Q: What is the target, and where is its binding site?

A: It is the ACB domain of acyl-CoA-binding domain-containing protein 3 from rice, Oryza sativa subsp. japonica. The site spans helical surface and an adjoining loop. All structures and binding outcomes here are computed, and none has been tested experimentally.

Q: The target sequence is: LQEDFEEYAEKVKTLPESTSNEDKLILYGLYKQATVGDVNTSRPGIFAQRDRAKWDAWKAVEGKSKEEAMSDYITKVKQLQEEAAA

The starting antibody Fv is: VH: QVQLVQSGAEVKKPGASVKVSCKAFGYTFTDAYYHWVRQAPGQGLEWVGWIDAKSGKTNYAQKFQGRVTMTRDTSISTAYMELSRLRSDDTAVYYCARHDERRNDEIIWGQGTMVTVSS VL: DIQMTQSPSSVSASVGDRVTIACRASESVDSNLNWYQQRPGKAPQLLIYAADLLKSGVPSRFSGSGSGTDFTLTINSLQPEDFATYYCQQFDESQSTFGGGTKLEIK

In silico complex, binder last:
């Protein structure tokens, strides 16, 4: 699982520019959960909108095990690769 | 589902004050910043200031410093903007806008309150 | 104070056209920039926050780009309901400033 996760973390770099910012945030949150675990910082202030969106994406996957987050990350990258190939 | 209802239109004379209310219905009043934005007839949007409903902290645009006071009453889920020493160029629609603390993309606007300043 | 310069002040376009609206800040605002749509007689509505993040429920034909001082709003395949005035807004703890607006009219 760890090796597959690391492989797909490299493959994410090959996703096209057309990949939505929403999907990029989902991948960011899963990556943080997989590598760090549950969110461990305070939510950025309302005026730091982009940092806040990233934090919210990480918070949304709080409670997933690192293994679940790795698996979900890999699944999401595969889904986006399939959508790009269509 | 948050809804903002503002007080009715006002007609004032130069030198008077006006206090516009903005009542929040729905979720949580205190988990938000309330912005006040005005729009003179046929003109663009102009930011007046904000109030943090939780703390009561305010920030005003420099243009309005000394003439505007923003308050809130958490017991009735209502934000207020008071503008004093009115002049004719204060004639505008005054909007309140609620920026939700929990959802970054949740900014909800009231219907606007027309304030007319004329002699 | 940060000044927001929006261009053009008006644009005339047809249904199906691609329209690009520009917004320039007098100093860096990082990604703290919102885009709003205001239809005649209505309150403004948020389209885009943090320069390029689409508000939930906004059609994907709207997109934002930029950071620092130069920002754009793009509308692909213009629809009849898109004829409105568009505003950018910079937004930080101490102040907020709107651009002067861009009126999008049917050709």
């Amino acid at each position: 699982l760890q090796e597959d996760f690391e492989e797909y973390a490299e493959k994410v770099k090959t996703l096209p520019e057309s990949t939505s910012n929403e999907d990029k945030l989902i991948l960011y949150g899963l990556y943080k959960q997989a590598t760090v675990g549950d969110v461990n910082t305070s939510r950025p202030g309302i005026f730091a909108q982009r940092d806040r969106a990233k934090w919210d994406a990480w918070k949304a996957v709080e409670g997933k095990s690192k293994e679940e987050a790795m698996s979900d990350y890999i699944t999401k990258v595969k889904q986006l690769q399939e959508e790009a190939a269509a | 589902q948050v809804q903002l209802v503002q007080s009715g239109a006002e007609v004032k004379k130069p030198g008077a004050s006006v206090k516009v209310s903005c009542k929040a219905f729905g979720y949580t009043f205190t988990d938000a910043y309330y912005h006040w934005v005005r729009q003179a007839p046929g003109q663009g949007l102009e930011w007046v200031g904000w109030i943090d409903a939780k703390s009561g902290k305010t920030n005003y645009a420099q243009k309005f410093q000394g003439r505007v006071t923003m308050t809130r009453d958490t017991s009735i889920s209502t934000a207020y903007m008071e503008l004093s020493r009115l002049r004719s160029d204060d004639t505008a629609v005054y909007y309140c806008a609620r920026h939700d603390e929990r959802r970054n993309d949740e900014i909800i606007w009231g219907q606007g309150t027309m304030v007319t300043v004329s002699s | 104070d940060i000044q927001m310069t929006q261009s053009p002040s008006s644009v005339s376009a047809s249904v199906g056209d691609r329209v690009t609206i520009a917004c320039r800040a007098s100093e860096s605002v990082d990604s703290n920039l919102n885009w709003y749509q205001q239809r005649p007689g209505k309150a403004p509505q948020l389209l885009i926050y943090a320069a390029d993040l689409l508000k939930s429920g906004v059609p994907s034909r709207f997109s934002g780009s930029g950071s620092g001082t130069d920002f754009t709003l793009t509308i692909n395949s213009l629809q009849p309901e898109d004829f409105a005035t568009y505003y950018c807004q910079q937004f930080d703890e101490s102040q907020s400033t709107f651009g002067g607006g861009t009126k999008l009219e049917i050709k």

How do they meet?

A: Numbering is sequential along each chain; binder residues carry VH or VL, and unprefixed residues are the target's. The site comprises loop residues R43, I46, F47 and A48 and helical residues N21, L25, Q49, R50, R52, A53 and D56. Each step modifies the running best, initially this Fv.

Q: Suppose VH R102Y + VL A50L + VL D92Y were present. Would the Fv become a poorer binder?

A: Yes, a far poorer one is predicted. Originally, VH R102 makes a backbone hydrogen bond with target R43, VL A50 rests against Q49 and R50, and VL D92 grazes F47. The variant has no reliable pose, and no single substitution can be blamed.

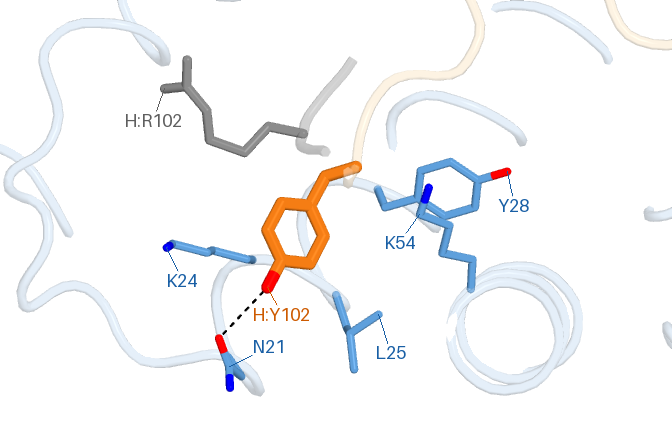
VH R102Y, with the old binder overlaid on the new pose, shows the old side chain in gray, the new in orange, and target N21, K24, L25, Y28 and K54 in blue. These views use one predicted model apiece and draw its polar contacts as dashes; only those that persist from model to model count as bonds in the text.

Q: Would VL A50W strengthen the grip on the target?

A: No, it greatly weakens the predicted grip. This CDR-L2 alanine lies against target Q49 and R50, with a backbone hydrogen bond to R50. With tryptophan, no convincing complex emerges, suggesting that there is no room for a bulky ring.

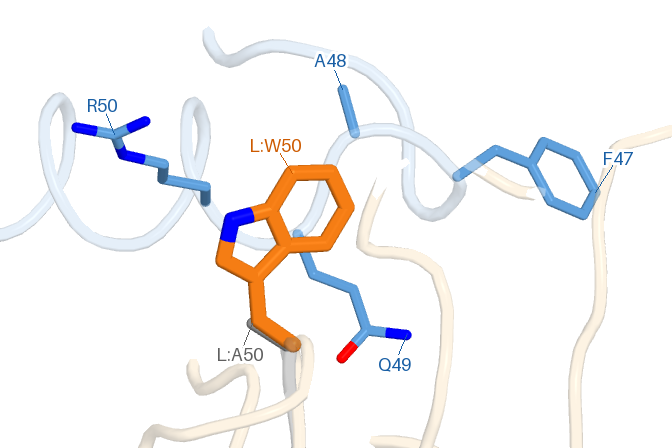
VL A50W is shown with target F47, A48, Q49 and R50.

Q: Good or bad for binding: VL L53E?

A: Bad, by a large predicted margin. The CDR-L2 leucine covers target N21 and L25, whereas the glutamate variant cannot be placed reliably. Putting a charge against hydrophobic L25 is plausibly costly.

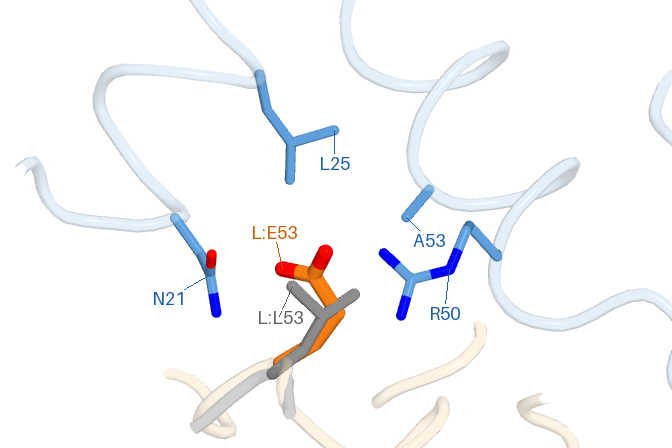
VL L53E is shown with target N21, L25, R50 and A53.

Q: Does VH N104S compromise binding relative to the running best?

A: No, it is predicted to match it. The CDR-H3 asparagine hydrogen-bonds to target R52 and the Q49 backbone, while the shorter serine hardly reaches them. New hydrogen bonds from VL D52 to N21 and VL L54 to E22 may compensate. The substitution is not kept.

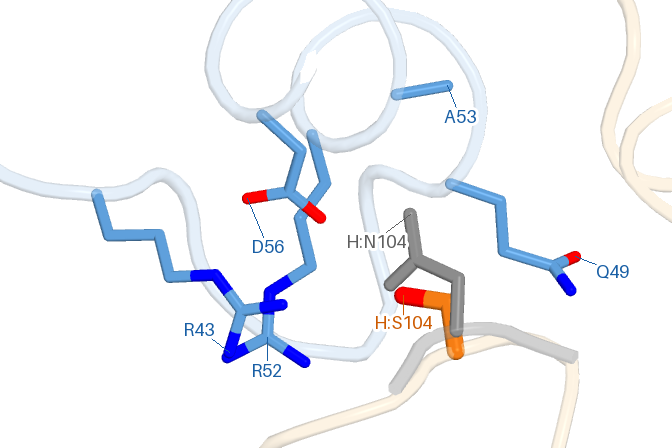
VH N104S is shown with target R43, Q49, R52 and D56.

Q: If the running best acquired VH H99I + VL A50L + VL E93I, which direction would binding move?

A: Sharply downward, the prediction says. VH H99 in CDR-H3 normally meets target I46, and VL E93 in CDR-L3 meets F47. The new contacts are too uncertain to read. Crowding at VL position 50 would fit the tryptophan result, but is not isolated here.

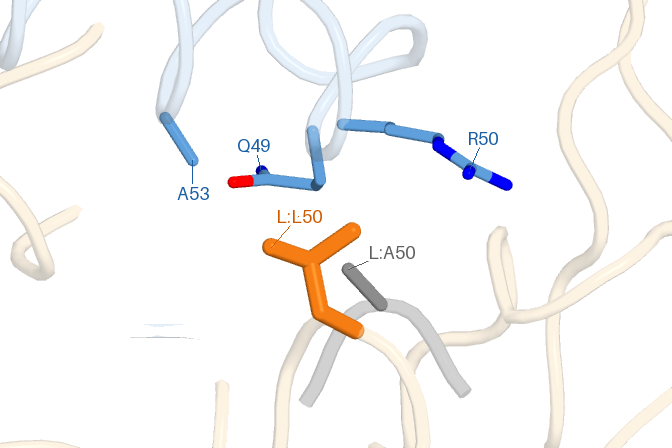
VL A50L is shown with target Q49, R50 and A53.

Q: Suppose VH H99M + VL Y49T + VL E93L were present. Would binding be poorer?

A: Yes, far poorer in the model. These replace residues lying against target I46 and F47, plus a framework tyrosine that skims Q49. Greasier side chains evidently do not guarantee a fit to that hydrophobic pair, though without a dependable pose the cause stays open.

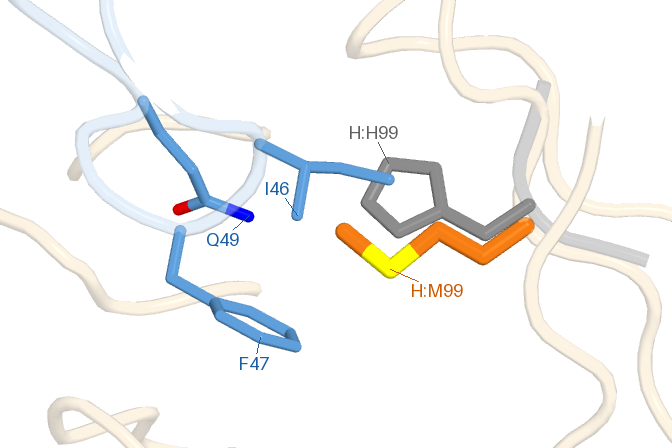
VH H99M is shown with target I46, F47 and Q49.

Q: Would VH Y33E + VL D52T + VL D92Y strengthen the grip?

A: No, the computed grip is much weaker. The variant gives up the CDR-H1 ring against target I46 and F47, and the CDR-L2 carboxylate that forms a salt bridge with R50. Either loss could matter, as could the added bulk near F47; no trustworthy pose remains.

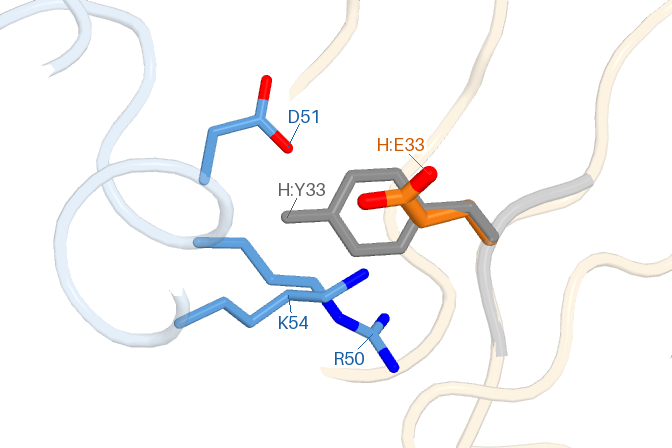
VH Y33E is shown with target R50, D51 and K54, with the old binder overlaid on the new pose.

Q: Good or bad for binding: VH R102L?

A: Bad, according to the prediction. This CDR-H3 position keeps its backbone hydrogen bond with target R43, so the contacts do not explain the decline. Leucine may simply suit these polar surroundings less well. The starting Fv remains the running best.

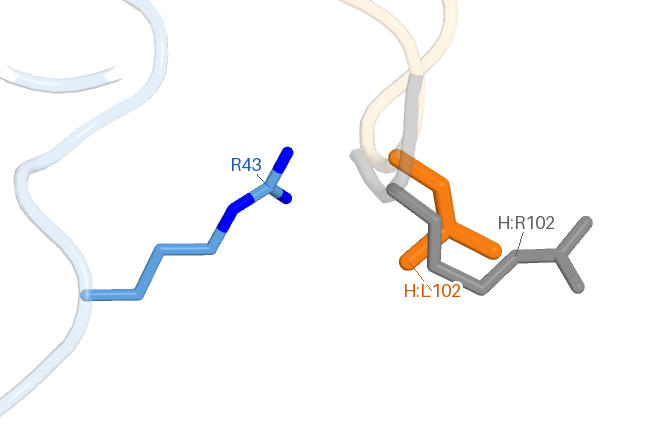
VH R102L is shown with target R43.

Q: Does VL F91L compromise binding?

A: No, it is a predicted improvement and becomes the running best. Both side chains at this CDR-L3 position nestle against target F47. Elsewhere, VH E101 gains contact with I46, while VH N104 loses its hydrogen bond to R52. The smaller leucine may let the target loop settle more comfortably.

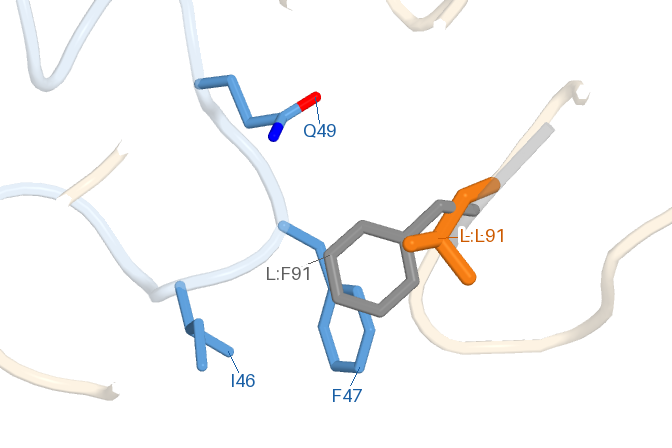
VL F91L is shown with target I46, F47 and Q49.

Q: If the running best acquired VH E101D, where would binding move?

A: Probably nowhere; the prediction is flat, and the substitution is set aside. The shorter CDR-H3 acid loses contact with target I46 but retains the R52 salt bridge and backbone hydrogen bonds with R43 and R52. Either length seems adequate.

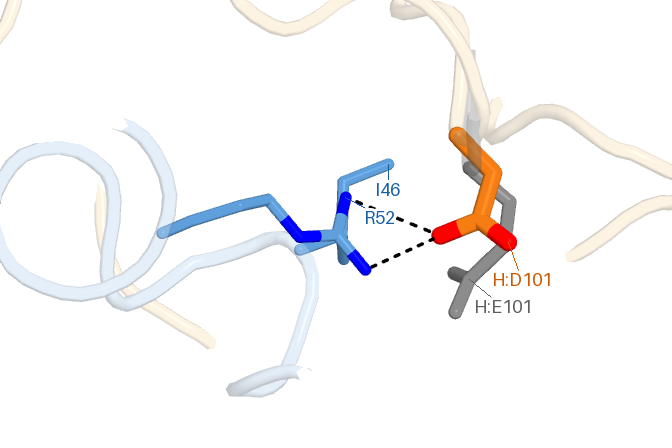
VH E101D is shown with target I46 and R52.

Q: Suppose VH R102E + VH N104S + VL D92S were present. Would this be a poorer binder?

A: No, it is expected to be about as good, so the running best stands. VH E102 adds a salt bridge with target R43, but VH S104 gives up close contact with R52, and packing on I46 and R50 thins elsewhere. VL position 92 still only brushes F47. Gains and losses may cancel.

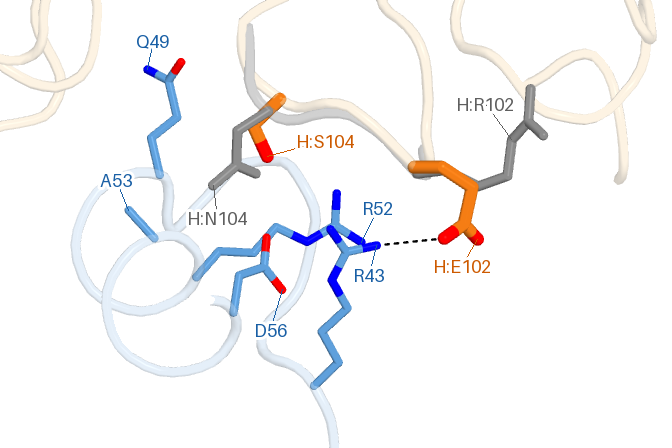
VH R102E + VH N104S are shown with target R43, Q49, R52 and D56.

Q: Would VH E101D + VH R102E + VH E106S strengthen the grip?

A: Yes, predicted binding strengthens, and all three carry forward. VH D101 keeps the contacts with target R43, I46 and R52, and VH E102 keeps the backbone bond with R43. VH position 106 has no persistent target contact before or after. The contacts therefore offer no explanation, though redistributing CDR-H3 charge may suit this arginine-rich surface.

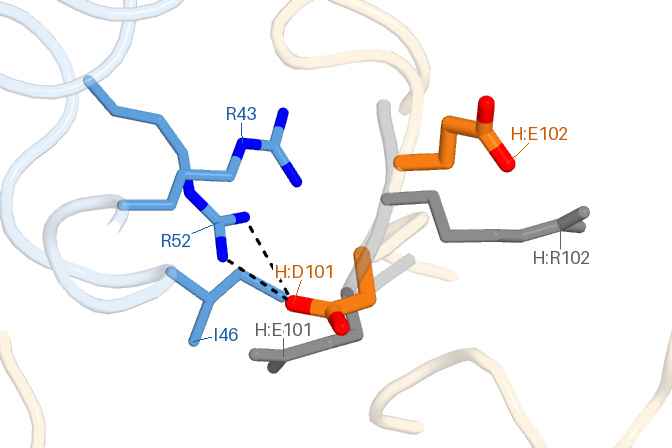
VH E101D + VH R102E are shown with target R43, I46 and R52.

Q: Good or bad for binding: VL N32M?

A: Bad, as modelled. The CDR-L1 asparagine lightly touches target F47 and Q49; methionine grazes only F47. Although VH N104 gains packing against Q49, VL S31 loses it against R50 and VL L53 against L25, so the longer side chain may disturb the surrounding fit.

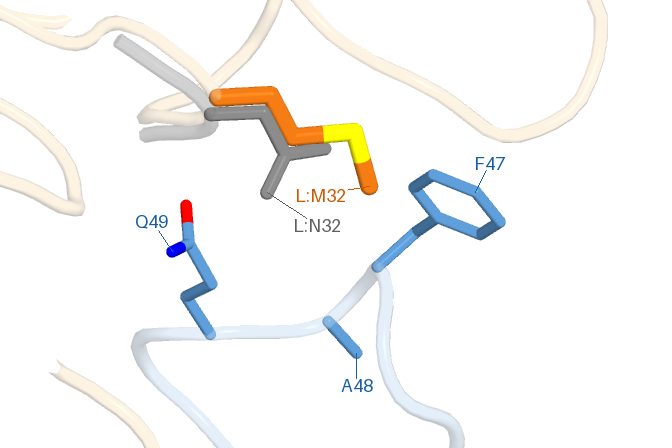
VL N32M is shown with target F47, A48 and Q49.

Q: Does the reversal VH D101E compromise binding?

A: No, the prediction matches the running best, which keeps aspartate. Glutamate makes the same contacts with target R43, I46 and R52. Nearby, VH E102 gains a salt bridge with R43 and VH N104 switches hydrogen-bond partners, without net benefit. Again, either acid serves.

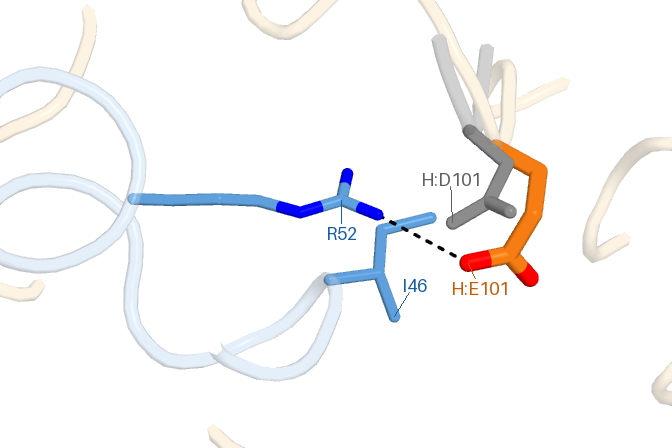
VH D101E is shown with target I46 and R52.

Q: If the running best acquired VL N34L, which way would binding move?

A: Slightly upward in the prediction, and the substitution is kept. This CDR-L1 position trades a hydrogen bond with target Q49 for packing against it. VL A50 gains a backbone bond with Q49, VL D52 settles against N21, and VH N104 bonds to D56 instead of the Q49 backbone. The small gain may reflect this wider adjustment.

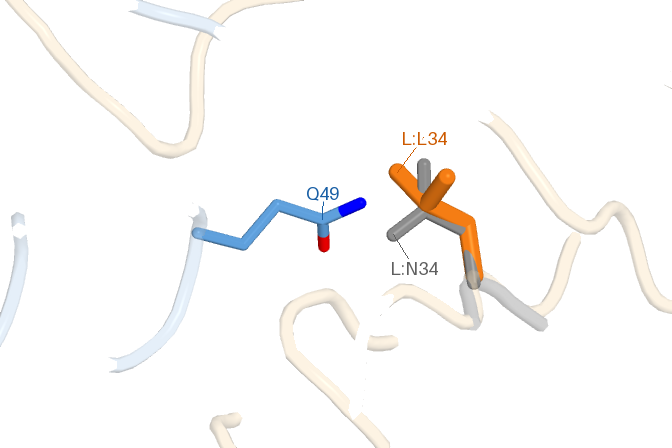
VL N34L is shown with target Q49.

Q: Suppose VH Y33W + VL A50T + VL L53A were present. Would binding suffer?

A: Yes, severely, by prediction, and no credible pose remains. The ring against target I46 and F47 grows, a branched residue replaces alanine beside Q49 and R50, and the leucine covering N21 and L25 is cut short. Both crowding and lost packing are plausible, but cannot be separated.

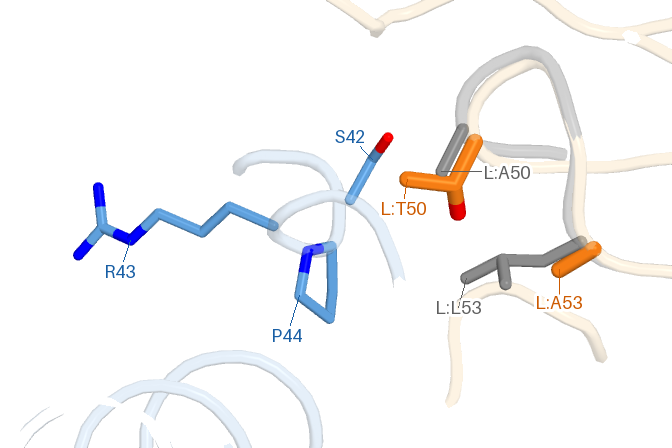
VL A50T + VL L53A are shown with target S42, R43 and P44, with the old binder overlaid on the new pose.

Q: Would VH N104S strengthen the grip in the present background?

A: No, modelled binding stays roughly where it was, and asparagine is retained. It leans on target R52 and hydrogen-bonds to D56, whereas serine hydrogen-bonds to R52. An added salt bridge from VH E102 to R43 and a bond from VL N32 to the Q49 backbone may balance the exchange.

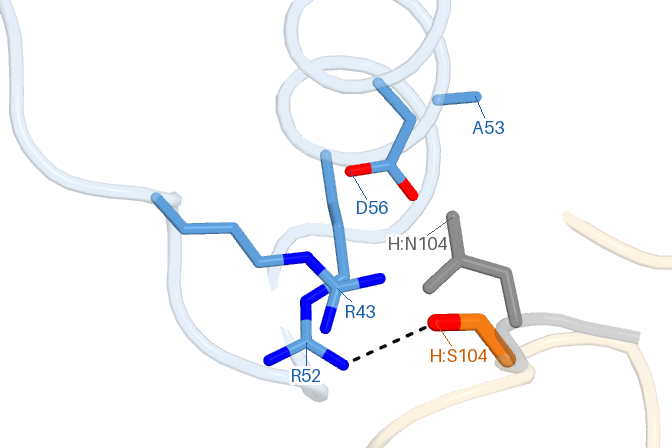
VH N104S is shown with target R43, R52, A53 and D56.

Q: Good or bad for binding: VL N32K + VL D92S + VL E93P?

A: Neither, in the prediction, so they are not adopted. Lysine hydrogen-bonds to the backbone of target F47, which asparagine only skimmed. Proline preserves packing on F47, and serine stays peripheral. VH H99 and VH N104 gain contacts, but VL L34 loses its packing on Q49 and VL A50 its backbone bond there, perhaps evening things out.

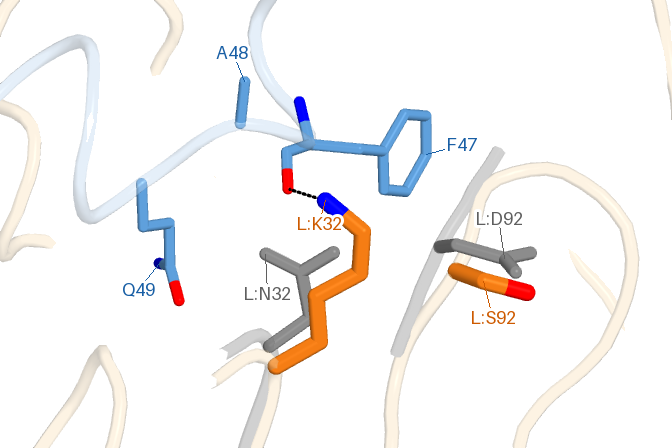
VL N32K + VL D92S are shown with target F47, A48 and Q49.

Q: Which design is best overall?

A: The one carrying VH E101D + VH R102E + VH E106S + VL N34L + VL F91L. It is predicted to bind far better than the start, with moderate confidence in its interface.

Its sequence is: VH: QVQLVQSGAEVKKPGASVKVSCKAFGYTFTDAYYHWVRQAPGQGLEWVGWIDAKSGKTNYAQKFQGRVTMTRDTSISTAYMELSRLRSDDTAVYYCARHDDERNDSIIWGQGTMVTVSS VL: DIQMTQSPSSVSASVGDRVTIACRASESVDSNLLWYQQRPGKAPQLLIYAADLLKSGVPSRFSGSGSGTDFTLTINSLQPEDFATYYCQQLDESQSTFGGGTKLEIK

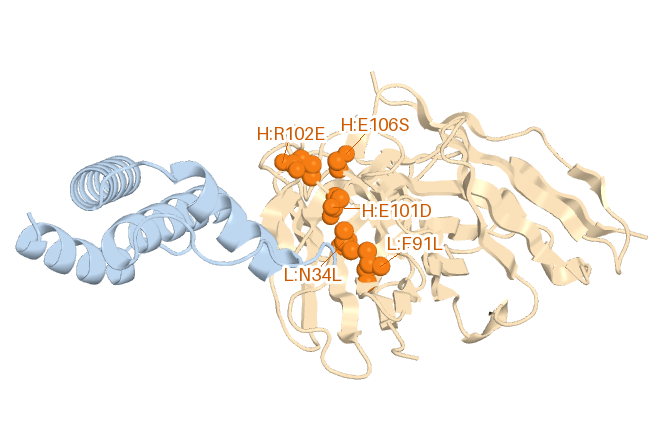
The whole complex shows the target in pale blue, the binder in pale orange, and side chains that differ from the start as orange spheres.

Q: What does this target want from a binder?

A: The predictions favor a close fit around target I46 and F47, supplied by the rings of VH Y33, VH W50 and VH H99, along with VL E93 and leucine rather than phenylalanine at VL position 91. They favor acids facing the arginines: aspartate or glutamate at VH position 101 for R52, and VL D52 for R50. Glutamate at VH position 102 fits beside R43, though its own contribution is not isolated.

Along the helices, they favor small VL A50 against Q49 and R50, hydrophobic VL L53 over L25 and, slightly, VL L34 against Q49. VH position 104 accepts either asparagine or serine.

The predictions argue against bulk at VL position 50, an acid at VL position 53, methionine at VL position 32 and leucine at VH position 102. Replacing VH Y33, VH H99 or VL D52 also looks risky, although that evidence comes only from combined substitutions.